Recognition of a methyltransferase surface by a helical minibinder

A helical protein surface offers a partner an awkward mixture: small nonpolar patches, exposed backbone carbonyls, and charged side chains that are well solvated already. A binder must cover the patches without burying polar groups unpaired. This was the problem posed by a largely helical, arginine-rich site on a SAM-dependent methyltransferase from Pseudomonadota.

Target: MPSTVPESPSDWVVRWAPSVARGPVLDVASGPGRHARFFAARGFGVVAVDREPQQIPGVKFVQADLEKGSPWPFAGQRFGAIVVTNYLHRPLFASIADSLGEGGVLIYETFMIGHERFGRPANPDFLLRPGELREAFASLRILAFEEGEVGRPKPAMTQRICATKG

Starting binder, 80 residues: QRRFVVDDEKGQKYRKKILAFKKAYAKAAKSNDPEIREKARRQLAFFQYLLSEYADDVERAFQFALRAGYIFFRLLRRRQ

Structure prediction before any mutation:
């Protein structure tokens, strides 16, 4: 049963949201759309994509499995921002970078090695290695990069990046 | 858990600074230039979001507001 109360946006997304000059904003692996809703409330056009069906008022939703060799659903499209949180599928890194328009902003945050002591994910395949997002998105201009233990909203080992195309 | 507002001198200073940011953008939010007006209204909404949703961590809210303010001021200076 899905929650009737939306989760709050991540602190990292809130911190870097002012860097987003224009839409559309893409929320990757959106779930119920805490970030899609946040950007829509700020007046951006928003697209959300998730494997599971979702109802996100005021947001264009695309149901797609982004794994298992499926094609990237947004080929030929460009976004003013792409937001990825709590999701890691390394084959998508190039598609994500290519889908940013000029001046577009990537905001990415997920779990890294060390998080297994706090909870899930514990499988190393779903955990970033040190510096991995910085290396993966080195073709972009990196505005900020942080990694390590955080306490909010609860203890976690995270890696997070904000980068721009241009 | 109940949100906890710290009512000390430092927390009150941060809240006052965020409110001052909102006041500074109020004129721009009524600008005849629709791009300036739209961007200023987004900033006002963001500062209100920070005051509402970060009431229990006003120092963090202030740091986010500073970042937003620097970005906006740089955009305005480049247009003039």
């Amino acid at each position: 049963m899905p929650s009737t109360v939306p989760e709050s946006p991540s602190d990292w997304v809130v911190r870097w949201a002012p860097s987003v000059a224009r839409g559309p904003v893409l929320d990757v692996a959106s779930g119920p759309g805490r970030h899609a809703r946040f950007f829509a409330a700020r007046g951006f056009g928003v697209v959300a994509v998730d494997r599971e069906p979702q109802q996100i008022p005021g947001v264009k939703f695309v149901q797609a499995d982004l794994e298992k060799g499926s094609p990237w659903p947004f080929a030929g499209q460009r976004f003013g921002a792409i937001v990825v949180t709590n999701y890691l599928h390394r084959p998508l890194f190039a598609s994500i970078a290519d889908s940013l328009g000029e001046g577009g902003v990537l905001i990415y945050e997920t779990f890294m090695i060390g998080h297994e002591r706090f909870g899930r994910p514990a499988n190393p395949d779903f955990l970033l290695r040190p510096g991995e997002l910085r290396e993966a998105f080195a073709s972009l201009r990196i505005l900020a990069f942080e990694e390590g233990e955080v306490g909010r909203p609860k203890p976690a080992m995270t890696q997070r990046i904000c980068a721009t195309k241009g | 858990q109940r949100r906890f507002v710290v009512d000390d001198e430092k927390g009150q200073k941060y809240r006052k600074k965020i409110l001052a940011f909102k006041k500074a953008y109020a004129k721009a939010a009524k600008s005849n230039d629709p791009e300036i007006r739209e961007k200023a209204r987004r900033q006002l909404a963001f500062f209100q979001y920070l005051l509402s949703e970060y009431a229990d961590d006003v120092e963090r809210a202030f740091q986010f507001a500073l970042r937003a303010g620097y970005i906006f001021f740089r955009l305005l200076r480049r247009r003039q």

All structures and changes in binding described here were predicted by computer, and none was measured. Each variant was made from, and compared with, the best design so far, called the reference. Mutations always refer to the binder.

Variant 1. F64L shortened a residue in binder helix 3 that rested against the target's Asp11, Val14 and Arg15. The variant ranked far lower, and no reliable binding geometry emerged. Leucine probably could not replace the broad aromatic face spanning these residues.

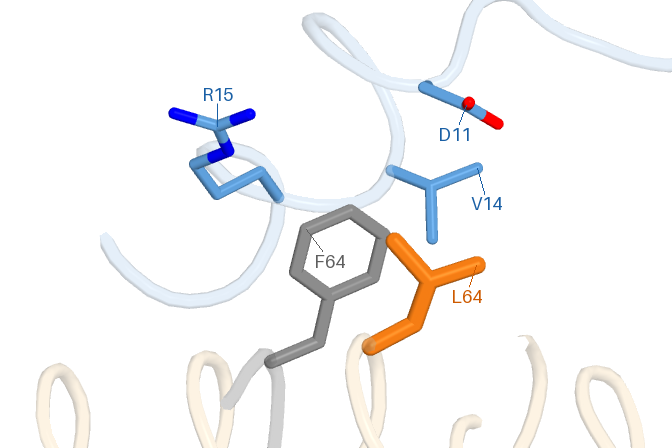
F64L beside target Asp11, Val14 and Arg15, with the old side chain gray, the new one orange and target residues blue. The close-ups each come from a single predicted structure, whose polar contacts are dashed; the text counts only contacts that most of the models share.

Variant 2. R42K and Y49F altered binder helix 2, where Arg42 touched the target's Phe44 and Tyr49 lay on its Val14 and Phe38. The pair was computed to be strongly unfavorable. The complex could not be modelled with confidence, leaving open whether the guanidinium, the hydroxyl or both were missed.

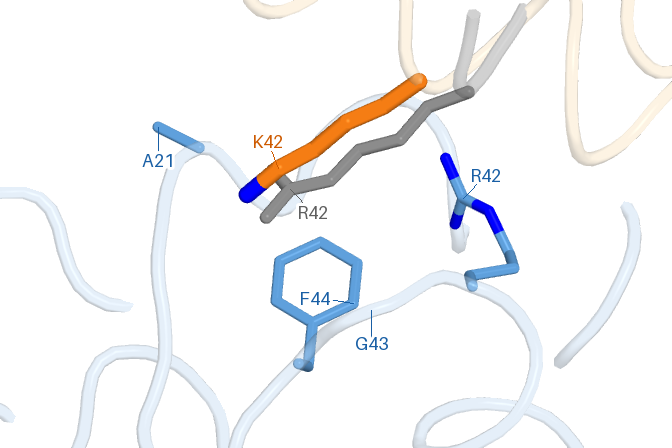
R42K near target Ala21, Arg42, Gly43 and Phe44.

Variant 3. R42G removed the same arginine side chain, while Y54E replaced a helix 2 tyrosine that hydrogen-bonded to the target's Asp11 and touched its Val14. This design ranked far below the reference, with no dependable pose. Glycine can weaken a helix and glutamate could repel Asp11, so either mutation might have been responsible.

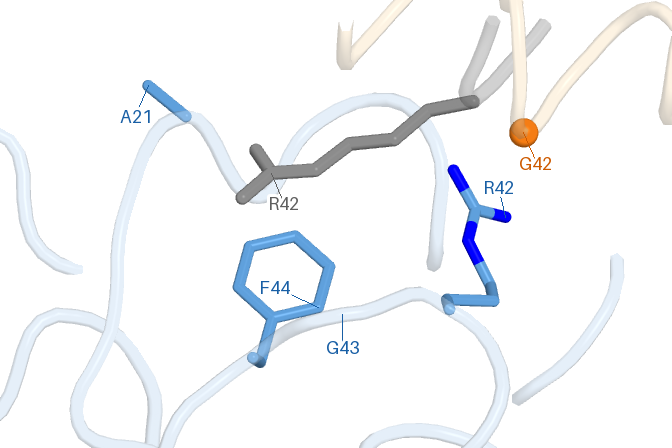
R42G, overlaid on the reference pose, near target Ala21, Arg42, Gly43 and Phe44.

Variant 4. K39L and F46L placed two leucines in helix 2. Lys39 had no persistent target contact, whereas Phe46 met the target's Val14, Pro18 and Arg42. The variant ranked higher and became the reference. Leu39 reached target Ala21, and Leu46 settled among target Ala17, Phe38, Arg42 and Phe44. The binder's Gln43 gained hydrogen bonds to the backbone of target Pro18 and Val20, although its Asp57 lost a salt bridge to target Arg152. Together, the leucines apparently let the helix sit more snugly.

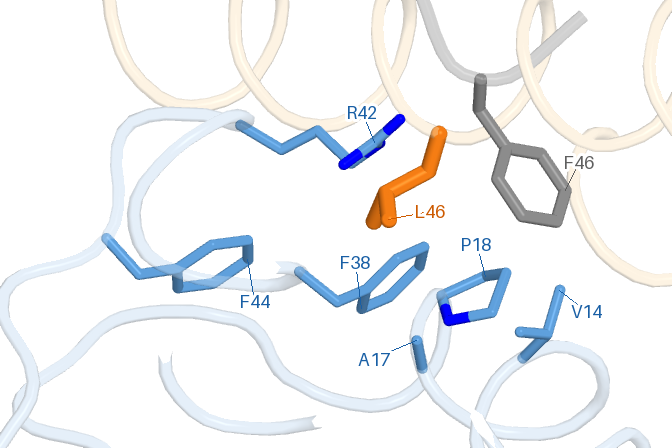
F46L among target Val14, Ala17, Pro18, Phe38, Arg42 and Phe44.

Variant 5. L50I changed a helix 2 residue touching target Val14, and R67K changed a helix 3 residue lying against target Trp16 and the similarly charged Arg15. The combination was computed to be favorable and was carried forward. Ile50 kept the valine contact, Lys67 only grazed its neighbors, and the binder's Tyr49 and Tyr54 picked up target Pro9 and Val14, respectively. Better packing, reduced repulsion or both could explain the gain.

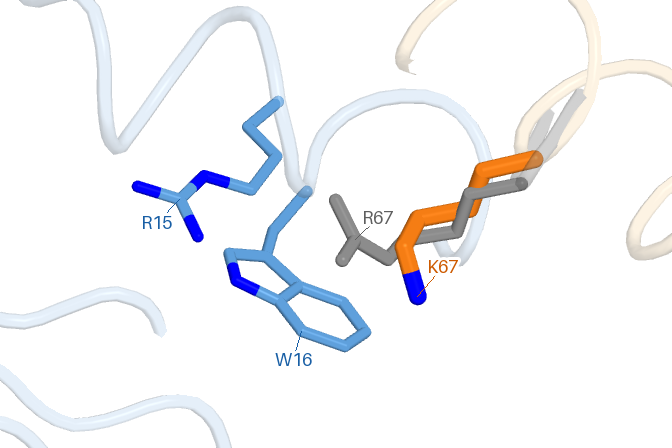
R67K beside target Arg15 and Trp16.

Variant 6. D57W put a large ring in the binder loop, where aspartate now scarcely reached target Arg152. It ranked much lower. Trp57 did lie against Arg152, but the binder's Arg60 lost its salt bridge to target Asp11. The bulk may have disturbed the loop and the start of helix 3.

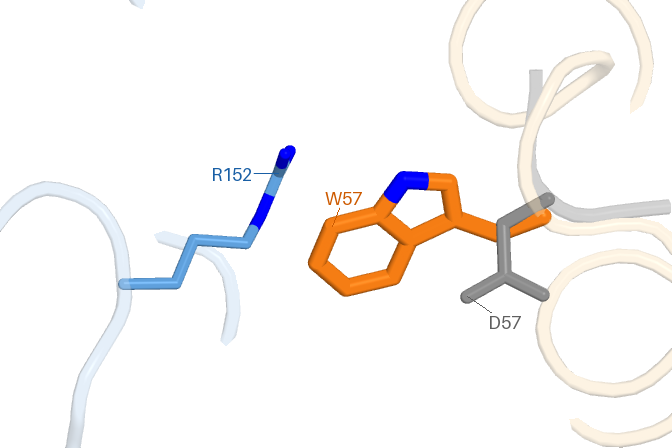
D57W beside target Arg152.

Variant 7. Y49F and Y54E changed two binder tyrosines. The first covered target Pro9, Val14, Phe38 and Arg42, and the second touched Val14 and hydrogen-bonded to Asp11. The result was computed to be highly unfavorable, and the binder's placement became uncertain. An acid facing Asp11 was a plausible cause, but neither mutation was tested alone.

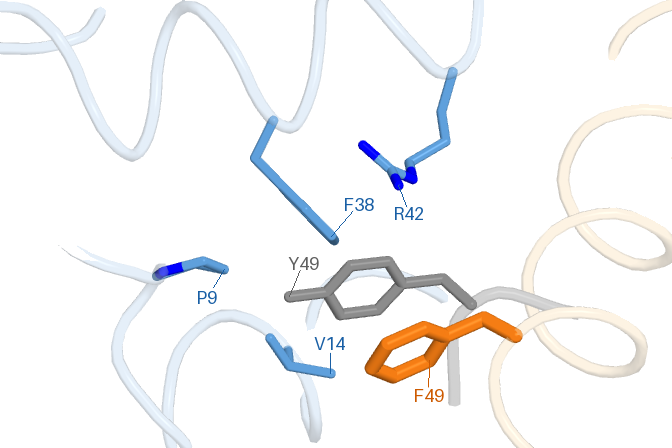
Y49F, overlaid on the reference pose, near target Pro9, Val14, Phe38 and Arg42.

Variant 8. F72L reduced a helix 3 side chain that made no lasting contact with the target. The design ranked far lower. Leu72 made none either, but contacts shifted elsewhere: the binder's Phe64 left target Arg15 and its Ala68 left target Pro18. Direct contacts did not explain the result; Phe72 may have supported the binder's own fold.

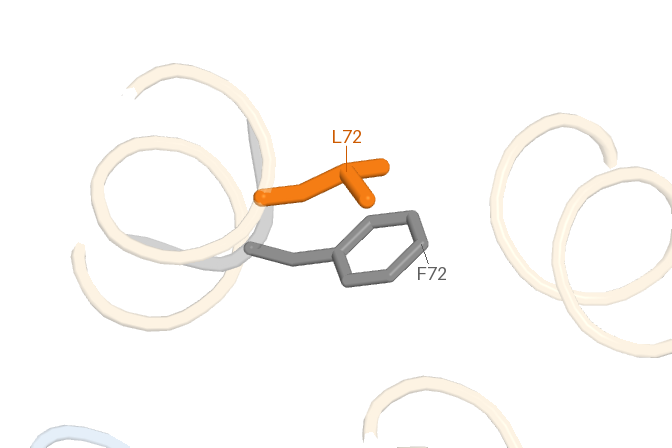
F72L, with the reference binder overlaid on the variant's pose and no target residue close enough to draw.

Variant 9. L75K introduced a charge in helix 3, where leucine touched target Ala21. This was computed to be very unfavorable. Lys75 met target Ser19 and hydrogen-bonded to the backbone of Pro18, while the binder's Gln43 lost its own bond to that backbone. The lysine seemingly paid to shed water only to displace an existing partner.

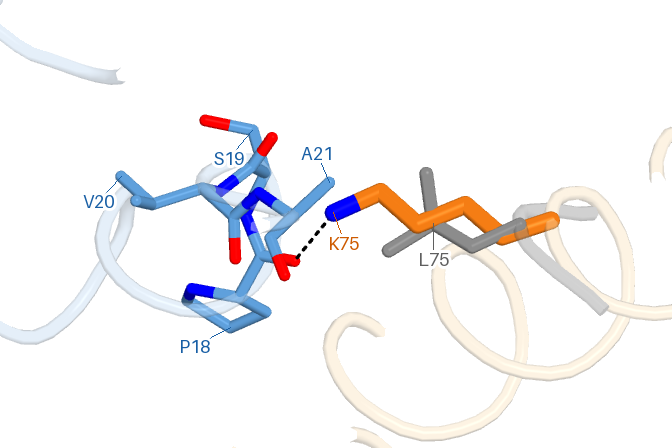
L75K beside target Pro18, Ser19, Val20 and Ala21.

Variant 10. R42K was paired with R60S. The binder's Arg42 touched target Gly43 and Phe44 and hydrogen-bonded to the Ala21 backbone; its Arg60, in helix 3, paired with target Asp11 and lay against Arg152. The variant ranked lower. Lys42 retained the packing without the hydrogen bond, Ser60 made no regular contact, and the binder's Ile50 and Tyr54 left target Val14. Either lost arginine could have loosened the fit.

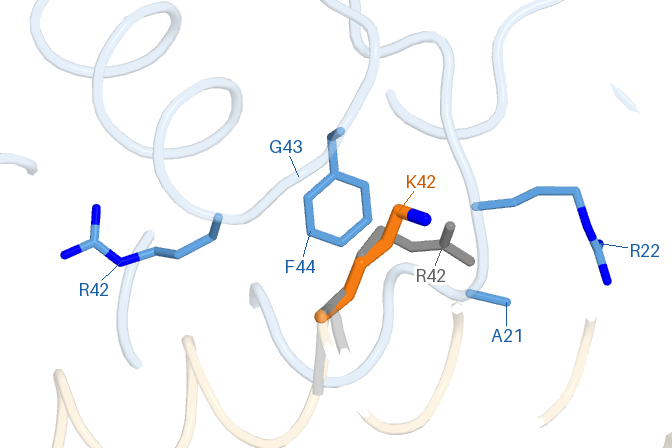
R42K near target Ala21, Arg22, Arg42, Gly43 and Phe44.

Variant 11. Y49R replaced the ring covering target Pro9, Val14, Phe38 and Arg42. The ranking fell steeply, and no trustworthy pose remained. A flexible cation was presumably ill suited to a mostly nonpolar patch bordered by another arginine.

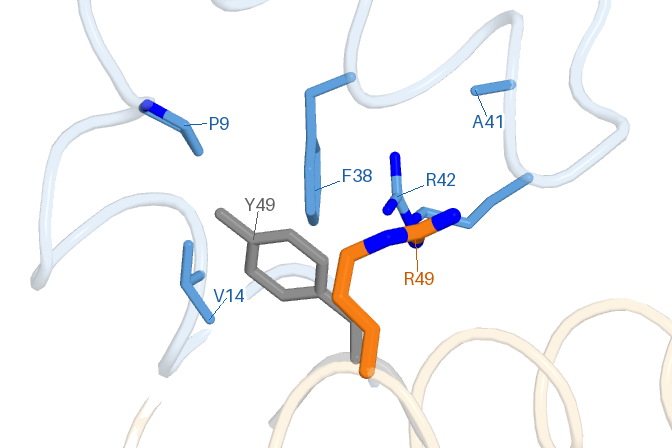
Y49R, overlaid on the reference pose, near target Pro9, Val14, Phe38, Ala41 and Arg42.

Variant 12. A45S, in helix 2, accompanied L75K; the original residues touched target Arg42 and Ala21, respectively. The pair was computed to be unfavorable. Ser45 hydrogen-bonded to that arginine, and Lys75 to the backbone of target Pro18, Ser19 and Val20. However, the binder's Gln43 again lost its Pro18 bond, and its Leu39 left Ala21. The added hydrogen bonds apparently did not repay the disruption.

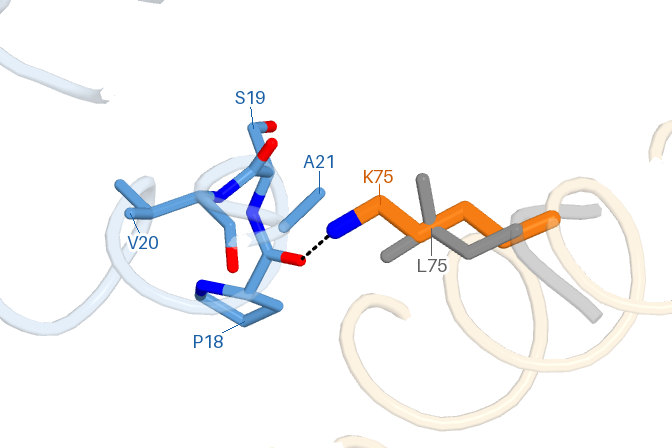
L75K near target Pro18, Ser19, Val20 and Ala21.

Variant 13. K67E reversed the charge of a residue that only brushed target Arg15 and Trp16. The variant ranked higher and replaced the reference. Glu67 formed a salt bridge with Arg15, while the binder's Leu46 gained contact with target Pro18 and its Ile71 with Trp16. Turning a like charge into a complementary one was the likely benefit.

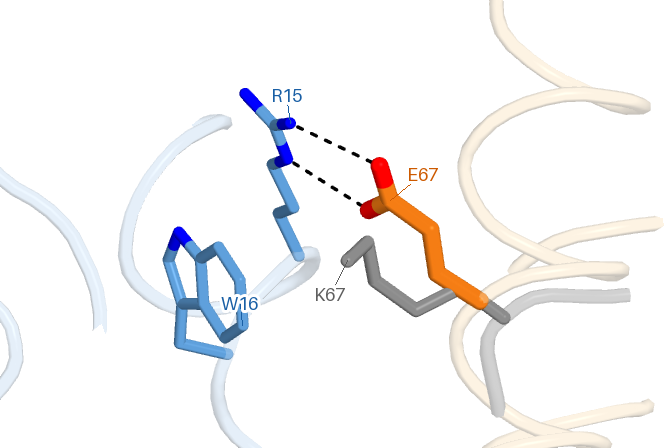
K67E beside target Arg15 and Trp16.

Variant 14. A68S added a hydroxyl to the helix 3 methyl group resting on target Pro18. It was computed to be unfavorable. Ser68 hardly touched the proline, and the binder's Gln43 lost its backbone hydrogen bond there. The nonpolar ring probably offered the hydroxyl nothing in exchange for water.

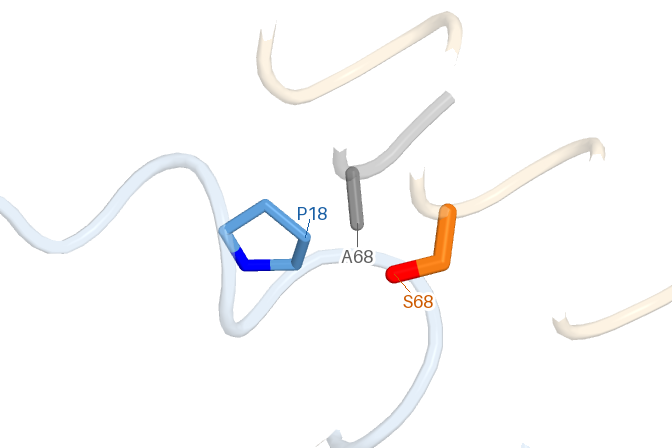
A68S beside target Pro18.

Variant 15. R60G removed a side chain that now lay against target Arg152, despite their like charges. The design ranked far lower. Gly60 made no sustained contact, and the binder's Arg42, Gln43 and Ala45 each lost an interaction. Lost packing and a more flexible helix 3 may both have contributed.

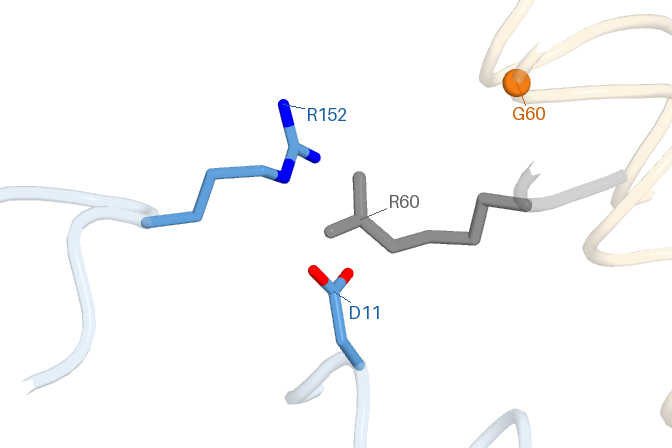
R60G near target Asp11 and Arg152.

Variant 13 was the best design overall, carrying K39L, F46L, L50I and R67E relative to the start. It ranked far higher than the starting binder, and its interface was predicted with confidence.

Final binder: QRRFVVDDEKGQKYRKKILAFKKAYAKAAKSNDPEIRELARRQLALFQYILSEYADDVERAFQFALEAGYIFFRLLRRRQ

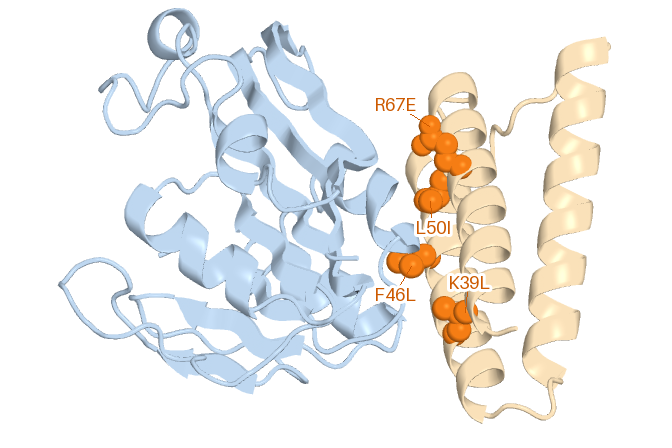
The final complex, with the target pale blue, the binder pale orange and side chains that differ from the start as orange spheres.

The predictions favored nonpolar coverage of the target's Val14, Pro18, Ala21 and Phe38, edged by matched polar groups. Single mutations supported aromatic binder residues at 49 and 64, a small nonpolar one at 68, leucine at 75 and an acid at 67 facing target Arg15. They also supported keeping the binder's Asp57, Arg60 and Phe72. Aliphatic residues at 39, 46 and 50 were favored, and Arg42 and Tyr54 were retained, but only on the evidence of paired mutations. The binder's Gln43, never mutated, supplied a hydrogen bond to the target backbone. The predictions argued against bulk at 57, glycine at 60, smaller side chains at 64 or 72, and polar or charged replacements over the nonpolar patches, even where these formed new hydrogen bonds.